Engineer: The target is an RNA polymerase sigma-70 region 2 domain-containing protein from Candidatus Shapirobacteria, possibly just one domain of it. Its sequence is: MTISKQIPNNKLQNTISDEEIIKMVVAGDEEKYGKIISRYEKRLKGFIKKLIGNNLEVDDIVEDSLILAYQNLRGFDAKQQFSSWILRIAHNKTVDYIKKKKPKLVGDDEITNYELRMKTKV

The starting binder is an antibody Fv, numbered sequentially along each chain: VH: QVQLQQSGGGSVKPGGSLKLSCSASGFFGLKPRISWVRQTPEKRLEWVASMERDDTEYYPDTVKGRFTISRDTVKNIVYLQMSSLRSEDTAMYYCVRRYSHHVYWGQGTTVTVSS VL: DVLLTQTPLSLPVSLGEQASISCRSSQSLVDSYGNTYLEWYLQKPGQSPKLLIYKVSNRFSGVPDRFSGSGSGTDFTLKISRVEAEDLGIYYCFQTLNGRATFGGGTKLEIK

Modelled complex:
């Protein structure tokens, strides 16, 4: 499993849950999504960096993931953890980015193919 | 949608100061990667400042110590504070934002430094 | 800082002909992660520059396939297989390495 199993929220006592924020956003209070952005921007960056290393595309993929999550909030199942859901979105966007760069030949595990990206030929 | 609105240009004498502003409208105040790029009368493009999402600042040696990039995250405005201006700083100044492989340029603001 | 030298400075062409623009860097543009962030822009009169090619060879969305980028290390090329009137303007190469960026001096593509 390449996705972190848990992103802790336990430090935020007396803080509105992600799931409660999402309910507000879906109900029309769209400005509340800013709280999700604040909670997840750095966490997503760290997650994506583990998959593709430190490069300029990391910040683009973070931004794409936050926007895609917003666009698809109605499809989020509130019985599940939002953290797992948005990490899955970030994972899928990262895989899409890797596929656009080639290579397409290394096995079935596209995520482990970042060694090909790291292969610097002199 | 990302829209970049610029203001704050004008004419100053050598040694003077100006502060340029660049406001973004768009997605929920997400902190953008912003750069300032200038175009000289000779049509050369020169990068003069950038700020990453984590507020890390970068400058070329030609302006380091004279120019400062900053941002107000409440107002969603990025600034370029320019000091100790020289005639060679005369240019059209653009703010430039990168977003999901898109590069968005502001409309440009003219800065003229002359006696 | 990295210097980017573009040649030629002016490139007169006839419509339908191929055009080739060179960008040479004063040092390798391969970063410590193996990425090369070399881009090509086109600026038409009265407009801001527009991205054509990113990461050496990737066409930006909506850019016709007659544009192609190639190169590695210090030497990079933009080719236009069949020049059209809408392709006229000033072309710039651009690089980012270690948070710092530079532009090439520009190449004006114009009608013979």
């Amino acid at each position: 499993m390449t996705i972190s199993k848990q992103i802790p929220n336990n430090k935020l006592q007396n803080t509105i849950s992600d799931e409660e924020i999402i309910k507000m956003v879906v109900a029309g209070d769209e400005e509340k999504y800013g709280k999700i952005i604040s909670r997840y921007e750095k966490r997503l960056k760290g997650f994506i960096k583990k998959l593709i290393g430190n490069n300029l595309e990391v910040d683009d993929i973070v931004e794409d993931s936050l926007i895609l999550a917003y666009q698809n909030l109605r499809g989020f199942d509130a019985k599940q953890q939002f953290s797992s859901w948005i990490l899955r979105i970030a994972h899928n966007k990262t895989v899409d980015y890797i596929k656009k760069k080639k290579p397409k030949l290394v096995g079935d595990d596209e995520i482990t193919n970042y060694e090909l990206r790291m292969k610097t030929k002199v | 949608q990302v829209q970049l609105q610029q203001s704050g240009g004008g004419s100053v004498k050598p040694g003077g100061s100006l502060k340029l502003s660049c406001s973004a409208s768009g997605f929920f105040g997400l902190k953008p990667r912003i750069s300032w790029v200038r175009q000289t009368p000779e049509k050369r493009l020169e990068w003069v400042a950038s700020m990453e999402r984590d507020d890390t600042e970068y400058y070329p040696d030609t302006v380091k110590g004279r120019f400062t990039i900053s941002r107000d995250t409440v107002k969603n405005i990025v600034y370029l504070q320019m000091s100790s201006l020289r005639s060679e700083d005369t240019a059209m100044y653009y703010c430039v934002r990168r977003y999901s492989h898109h590069v968005y340029w502001g409309q440009g603001t003219t800065v003229t430094v002359s006696s | 800082d990295v210097l980017l030298t573009q040649t030629p400075l002016s490139l007169p062409v006839s419509l339908g002909e191929q055009a080739s623009i060179s960008c040479r860097s004063s040092q390798s543009l391969v970063d410590s992660y193996g990425n090369t962030y070399l881009e090509w822009y086109l600026q038409k009169p009265g407009q801001s520059p527009k991205l054509l090619i990113y990461k050496v060879s990737n066409r930006f969305s909506g850019v016709p396939d007659r544009f192609s980028g190639s190169g590695s290390g210090t030497d990079f090329t933009l080719k236009i297989s069949r020049v059209e009137a809408e392709d006229l303007g000033i072309y710039y190469c651009f690089q980012t390495l270690n948070g710092r960026a530079t532009f090439g001096g520009g190449t004006k593509l114009e009608i013979k």

What is the site like?

Analyst: It is mostly helical, mixing acidic residues such as Asp60 and Glu63 with hydrophobic ones such as Ile37 and Ile67, plus a loop at Asn54 and Asn55. All structures and binding effects here are computed estimates, untested by experiment. Binder residues carry VH or VL; the rest are the target's.

Engineer: Does a design with leucine in place of VH Phe28, threonine for VH Leu30, glycine for VH Arg33 and tyrosine for VH Arg53 enhance binding?

Analyst: No, it reduces predicted binding. Neither it nor the start docks convincingly, so contacts cannot explain these CDR-H1 and CDR-H2 swaps.

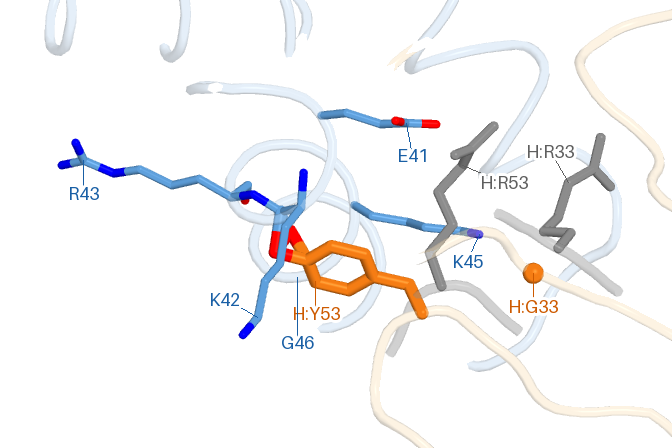
VH Tyr53 and VH Gly33 near target Glu41, Lys42 and Arg43, with the old binder overlaid on the new pose, old side chains gray, new ones orange and target residues blue. Dashes in these pictures mark polar contacts in a single prediction; the text counts only contacts that most of the models share.

Engineer: Which direction does binding move with arginine in place of VH Phe28, lysine for VH Leu30, tryptophan for VL Tyr33 and leucine for VL Thr96?

Analyst: Downward, by prediction. Two greasy CDR-H1 side chains become positive, but the placement remains too uncertain to assign a cause.

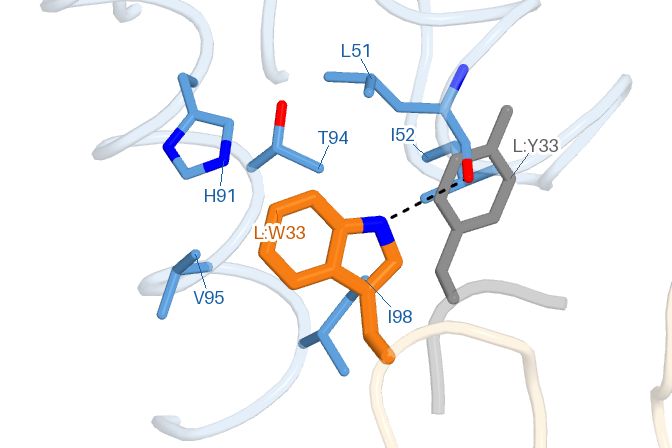
Tryptophan in place of VL Tyr33 near target Leu51, Ile52 and Ile98, with the old binder overlaid.

Engineer: Estimate the effect of aspartate in place of VL Asn35.

Analyst: It likely impairs binding. The swap adds negative charge to CDR-L1, with no reliable pose to interpret. The start remains the current lead.

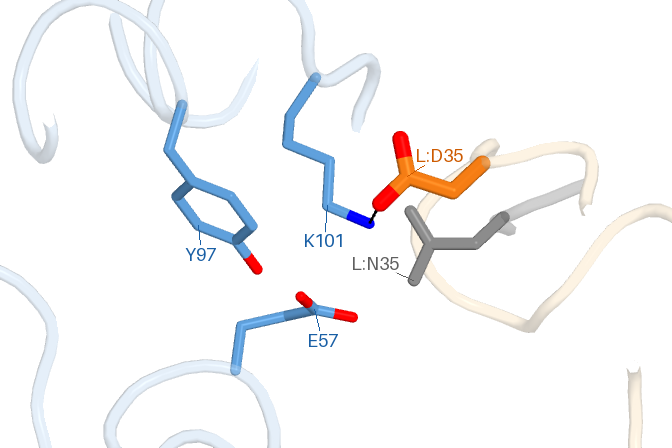
Aspartate in place of VL Asn35 near target Glu57, Tyr97 and Lys101, with the old binder overlaid.

Engineer: Tell me whether tyrosine in place of VH Phe28 improves affinity.

Analyst: Yes, predicted affinity improves greatly, making this the current lead. A defined pose emerges, with VH Tyr28 against Glu31. The added hydroxyl may suit that polar neighbor, though this contact hardly explains so large a gain.

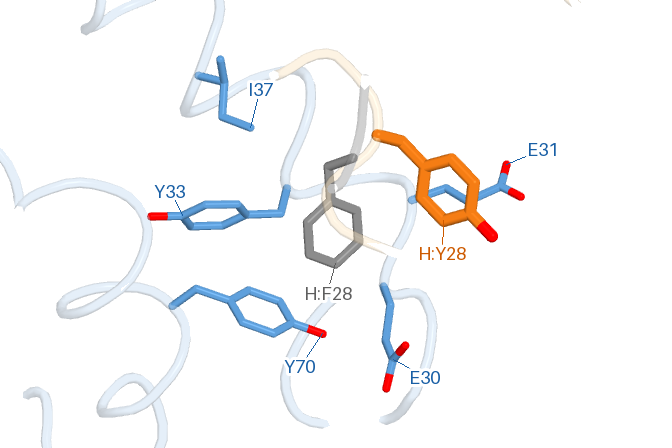
Tyrosine in place of VH Phe28, with target Glu30, Glu31 and Tyr70.

Engineer: Does phenylalanine in place of VH Tyr28, with tyrosine for VH His102, phenylalanine for VL Leu38 and aspartate for VL Asn58, enhance binding?

Analyst: Yes, in the model, and all four carry forward. VH Phe28 still meets Glu31, so the hydroxyl is dispensable here. VH Tyr102 lies against Ile67 as histidine did, and VL position 38 stays out of steady contact. In CDR-L2, VL Asp58 turns a hydrogen bond with Lys100 into a salt bridge, a plausible but unisolated contribution. VH Tyr99 also reaches Glu63, while VL Tyr33 leaves Asn54.

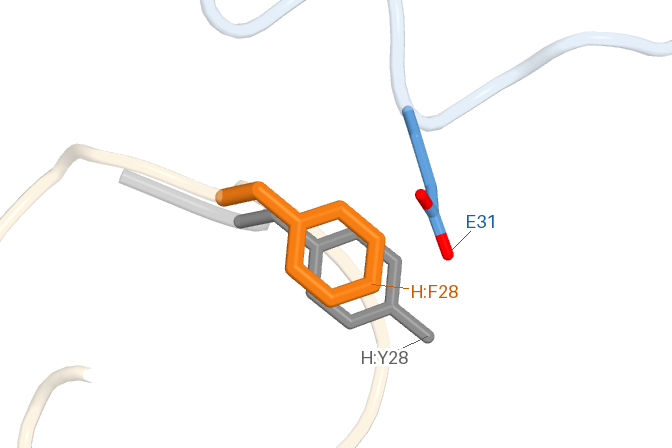
Phenylalanine in place of VH Tyr28, with target Glu31.

Engineer: Which way does binding go with leucine in place of VH Tyr99 and aspartate for VL Tyr33?

Analyst: Sharply downward in the prediction, and the pose becomes unreliable. In the current lead, VH Tyr99 rests on Glu63 and Ile67, while VL Tyr33 covers Asn55 and Leu56 and hydrogen bonds to Lys101 through its backbone. Losing either broad ring could be responsible.

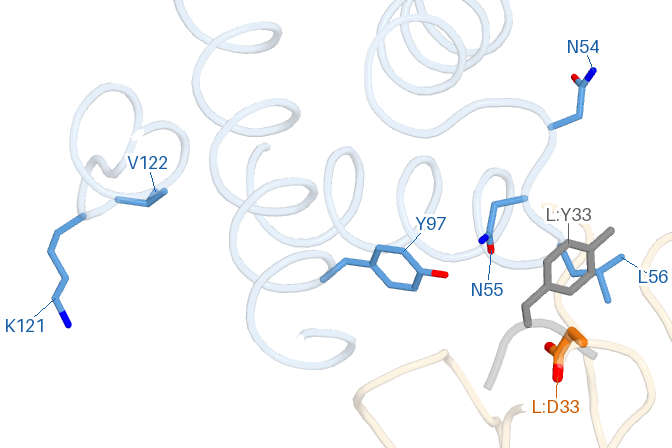
Aspartate in place of VL Tyr33, with target Asn54, Asn55 and Leu56.

Engineer: Estimate the effect of glycine in place of VH Leu30, alanine for VL Tyr33, tryptophan for VL Tyr37 and leucine for VL Asp58.

Analyst: It likely impairs binding severely, leaving no dependable pose. The swaps remove the side chain covering Ile37 and Glu63, the ring over Leu56, the hydrogen bond from VL Tyr37 to Glu57 and the charge paired with Lys100. Their shares cannot be separated.

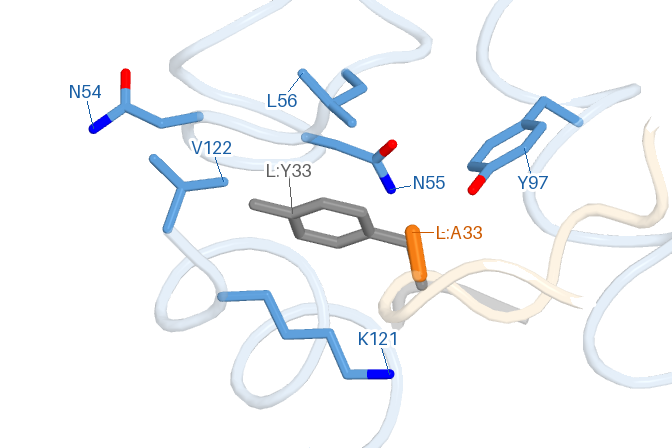
Alanine in place of VL Tyr33, overlaid on the earlier pose, with target Asn54, Asn55 and Leu56.

Engineer: Is affinity improved by leucine in place of VH Ile34, glutamine for VH Tyr102, asparagine for VL Asp58 and isoleucine for VL Thr96?

Analyst: No, predicted affinity drops steeply. VH Gln102 gives up Ile67, VL Asn58 only grazes Lys100 and Lys101, and VH position 34 has no lasting contact either way. The binder shifts, breaking the salt bridge from VH Arg53 to Asp60 and the hold of VH Ser100 on Asp60 and Glu63. New contacts, including VL Ile96 with Leu56 and VH Arg97 with Glu63, apparently cannot compensate.

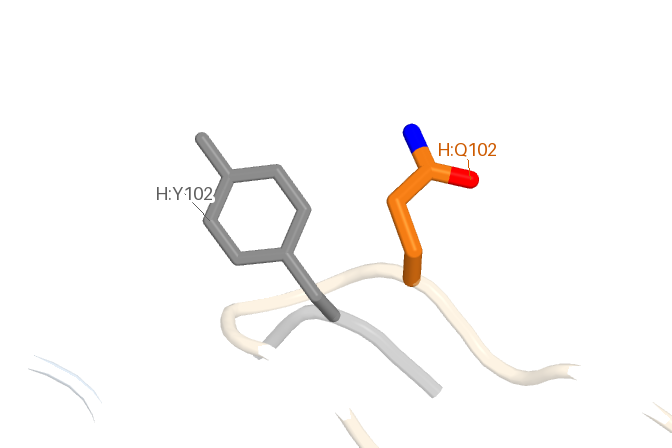
Glutamine in place of VH Tyr102, with the old binder overlaid and no target residue close enough to draw.

Engineer: Does phenylalanine in place of VH Leu30 enhance binding?

Analyst: No, it reduces modeled binding. The ring keeps Ile37 and Glu63 and adds Leu66 and Ile67, but VH Tyr99 loses Glu63 and Ile67, and VL Tyr33 loses Leu56. Extra bulk seems to gain contacts at the expense of other loops.

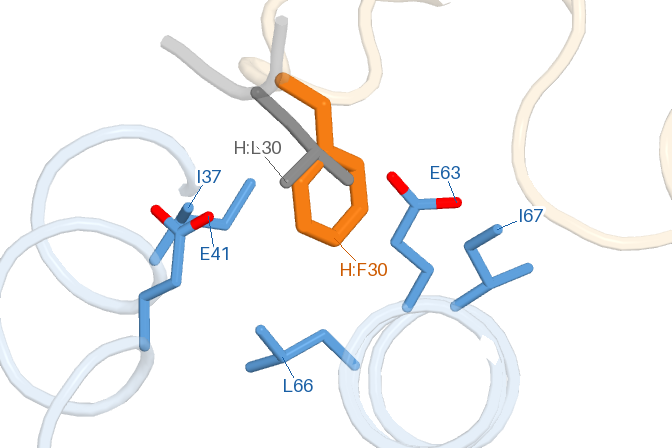
Phenylalanine in place of VH Leu30, with target Ile37, Glu63, Leu66 and Ile67.

Engineer: Where does binding move with tyrosine in place of VH Phe27?

Analyst: Downward, as computed. Phenylalanine nestles against Ile67 and Tyr70, whereas tyrosine merely brushes Glu30, and VH Tyr99 slips off Glu63. The hydroxyl probably fits that hydrophobic patch poorly.

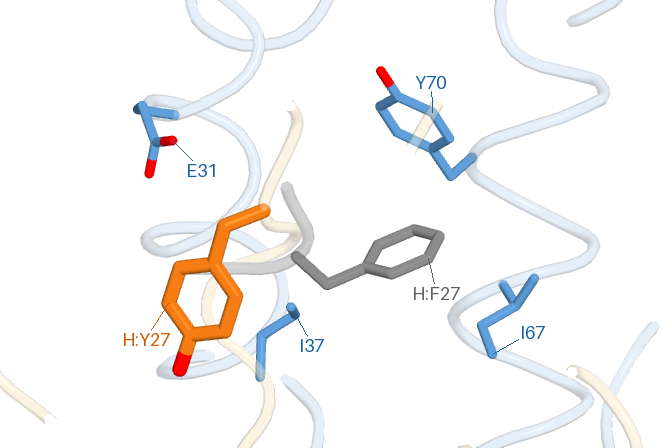
Tyrosine in place of VH Phe27, with target Ile37, Ile67 and Tyr70.

Engineer: Estimate the effect of phenylalanine in place of VH Tyr102.

Analyst: It likely maintains binding, so the current lead stays. This CDR-H3 ring still covers Ile67 and now touches Asp64, although VL Tyr33 loses Leu56. The ring appears to matter more than its hydroxyl.

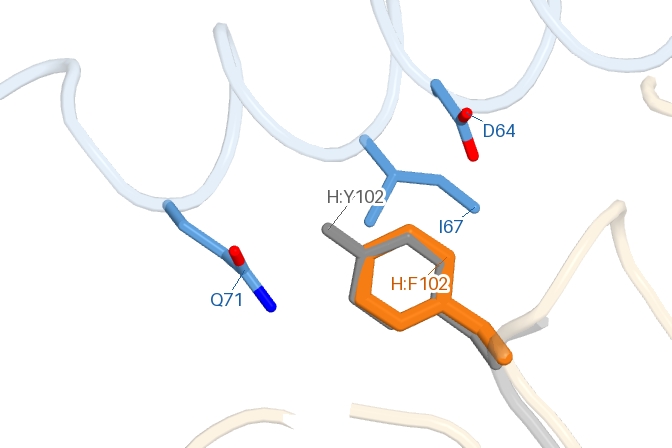
Phenylalanine in place of VH Tyr102, with target Asp64, Ile67 and Gln71.

Engineer: Tell me whether threonine in place of VH Tyr102 and histidine for VL Tyr33 improve affinity.

Analyst: No, expected affinity drops heavily. Threonine no longer reaches Ile67, and neighboring VH His101 loses its hydrogen bond to Asp64. VL His33 keeps Leu56 but loses Asn55 and Lys101. Smaller side chains may leave both patches underfilled.

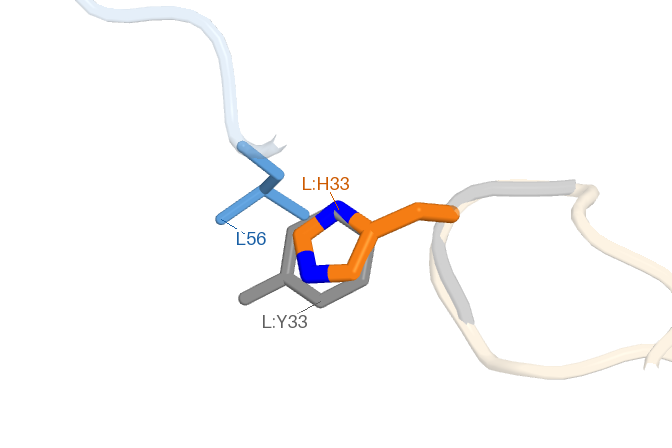
Histidine in place of VL Tyr33 beside target Leu56, with the old binder overlaid.

Engineer: Does isoleucine in place of VH Leu30 enhance binding?

Analyst: No, predicted binding falls a long way. Isoleucine meets the same Ile37 and Glu63, yet VH Tyr99 loses Glu63 and VL Tyr37 loses its hydrogen bond to Glu57. Branching nearer the backbone may alter how the binder sits, though the local contacts don't explain the size of the drop.

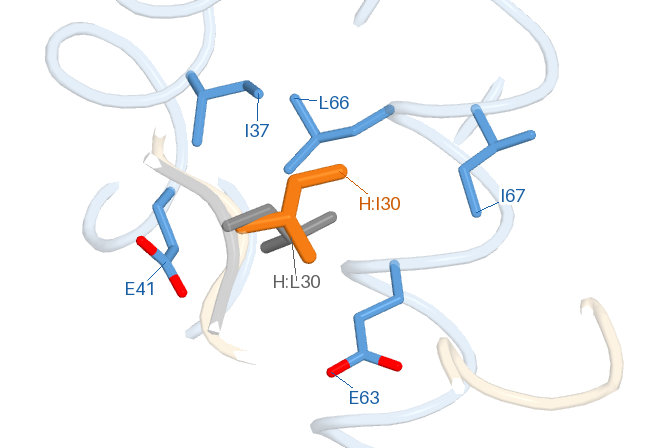
Isoleucine in place of VH Leu30, with target Ile37, Glu63 and Leu66.

Engineer: Which direction does binding take with glutamate in place of VH Arg33?

Analyst: Steeply downward in the model, with no trustworthy pose left. Arginine forms a salt bridge with Asp60. Reversing the charge presumably turns that attraction into repulsion from an acidic stretch of helix.

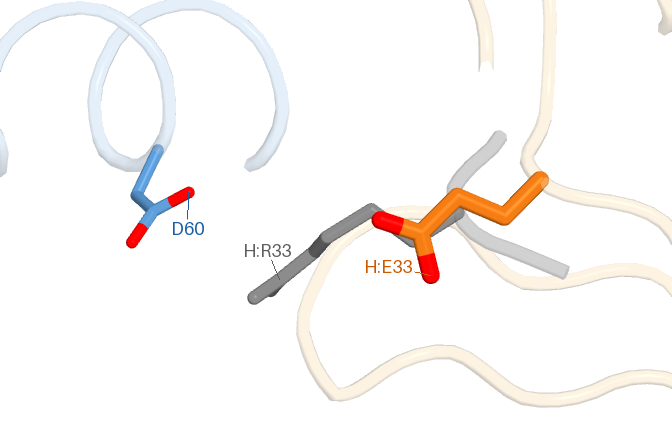
Glutamate in place of VH Arg33, with target Asp60.

Engineer: Estimate the effect of leucine in place of VH Phe28 together with lysine for VH Arg53.

Analyst: It likely improves binding, and this becomes the current lead. Leucine keeps the contact with Glu31, so no ring is required there. Arginine bridges both Asp60 and Glu63, lysine only Glu63, and VH His101 now settles against Asp64. The positive charge survives and the fit may be easier, but neither swap can take sole credit.

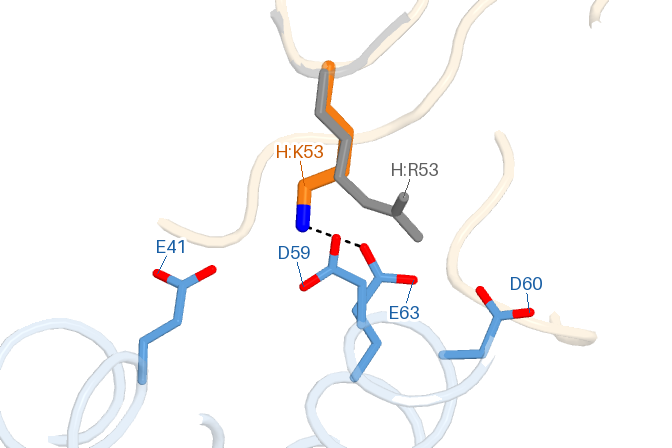
Lysine in place of VH Arg53, with target Glu41, Asp60 and Glu63.

Engineer: Is affinity improved by phenylalanine in place of VH Leu30 and histidine for VL Tyr37?

Analyst: No, predicted affinity drops markedly. In the current lead, VH Leu30 touches Ile37 and Ile67; the ring trades Ile67 for Glu41, Glu63 and Leu66. The shorter histidine loses the hydrogen bond to Glu57, and VL Tyr33 loses one to the Asn54 backbone. Both swaps may contribute.

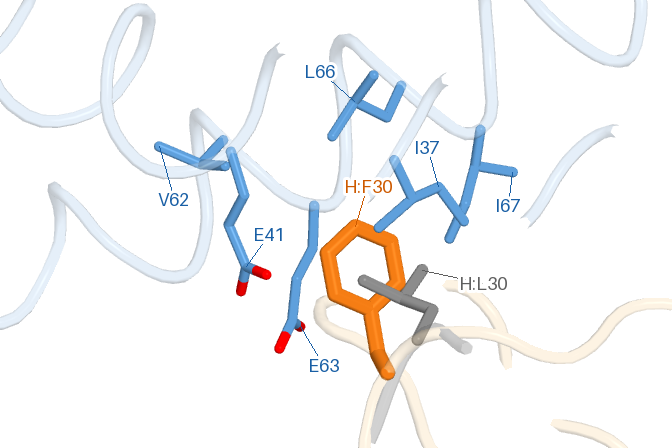
Phenylalanine in place of VH Leu30, with target Ile37, Glu41, Glu63 and Leu66.

Engineer: Does arginine in place of VH Tyr99, with leucine for VL Gly34, tyrosine for VL Asn35 and threonine for VL Tyr37, enhance binding?

Analyst: No, it greatly reduces computed binding. Arginine exchanges Ile67 for salt bridges with Asp60, Glu63 and Asp64, but CDR-L1 loses its hydrogen bonds to Tyr97 and Glu57, and VL Leu34 finds no steady partner. The pose shifts, moving VH Leu28 from Glu31 to the target's Tyr33 and Tyr70. Added charge pairs seemingly cannot replace the lost fit.

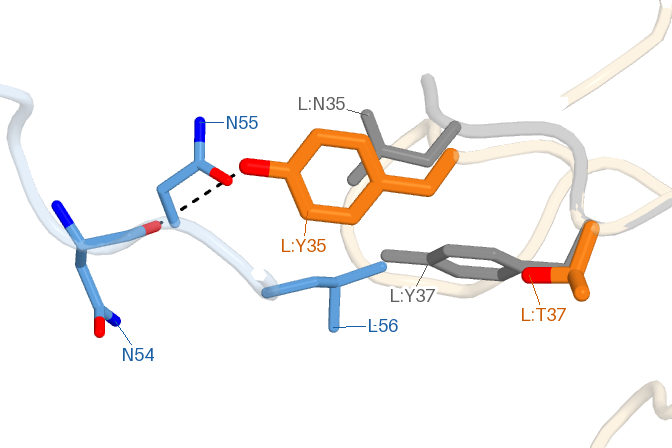
Tyrosine in place of VL Asn35 and threonine in place of VL Tyr37 near target Asn54, Asn55 and Leu56, with the old binder overlaid.

Engineer: Which design comes out best overall?

Analyst: The one carrying VH Leu28, VH Lys53, VH Tyr102, VL Phe38 and VL Asp58. It is predicted to bind far better than the start, with moderate confidence in its interface. Its sequence is: VH: QVQLQQSGGGSVKPGGSLKLSCSASGFLGLKPRISWVRQTPEKRLEWVASMEKDDTEYYPDTVKGRFTISRDTVKNIVYLQMSSLRSEDTAMYYCVRRYSHYVYWGQGTTVTVSS VL: DVLLTQTPLSLPVSLGEQASISCRSSQSLVDSYGNTYFEWYLQKPGQSPKLLIYKVSDRFSGVPDRFSGSGSGTDFTLKISRVEAEDLGIYYCFQTLNGRATFGGGTKLEIK

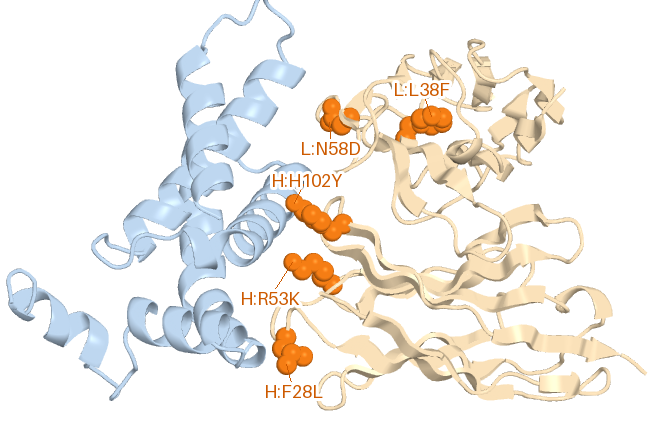
The final complex, with the target pale blue, the binder pale orange and side chains that differ from the start as orange spheres.

Engineer: What does this target want from a binder?

Analyst: The predictions favor well-fitted hydrophobic side chains around Ile37, Ile67 and Tyr70: phenylalanine at VH 27, leucine at VH 30, tyrosine at VH 99 and either tyrosine or phenylalanine at VH 102. VH 28, beside Glu31, is more tolerant.

They also favor complementary charges, with VH Arg33 facing Asp60, VH Lys53 facing Glu63, VL Lys55 facing Glu57 and VL Asp58 facing Lys100. VH Ser100 and VH His101 fill in along the acidic helix. In CDR-L1, VL Tyr33 covers the loop and Leu56, while VL Asn35 and VL Tyr37 hydrogen bond to Tyr97 and Glu57. The support for these light-chain positions comes mostly from combined swaps or the modeled contacts alone.

They argue against a negative charge at VH 33, a hydroxyl at VH 27, phenylalanine or isoleucine at VH 30, and combinations that shrink the interface tyrosines. Extra contacts at one position tend not to pay when other loops lose theirs.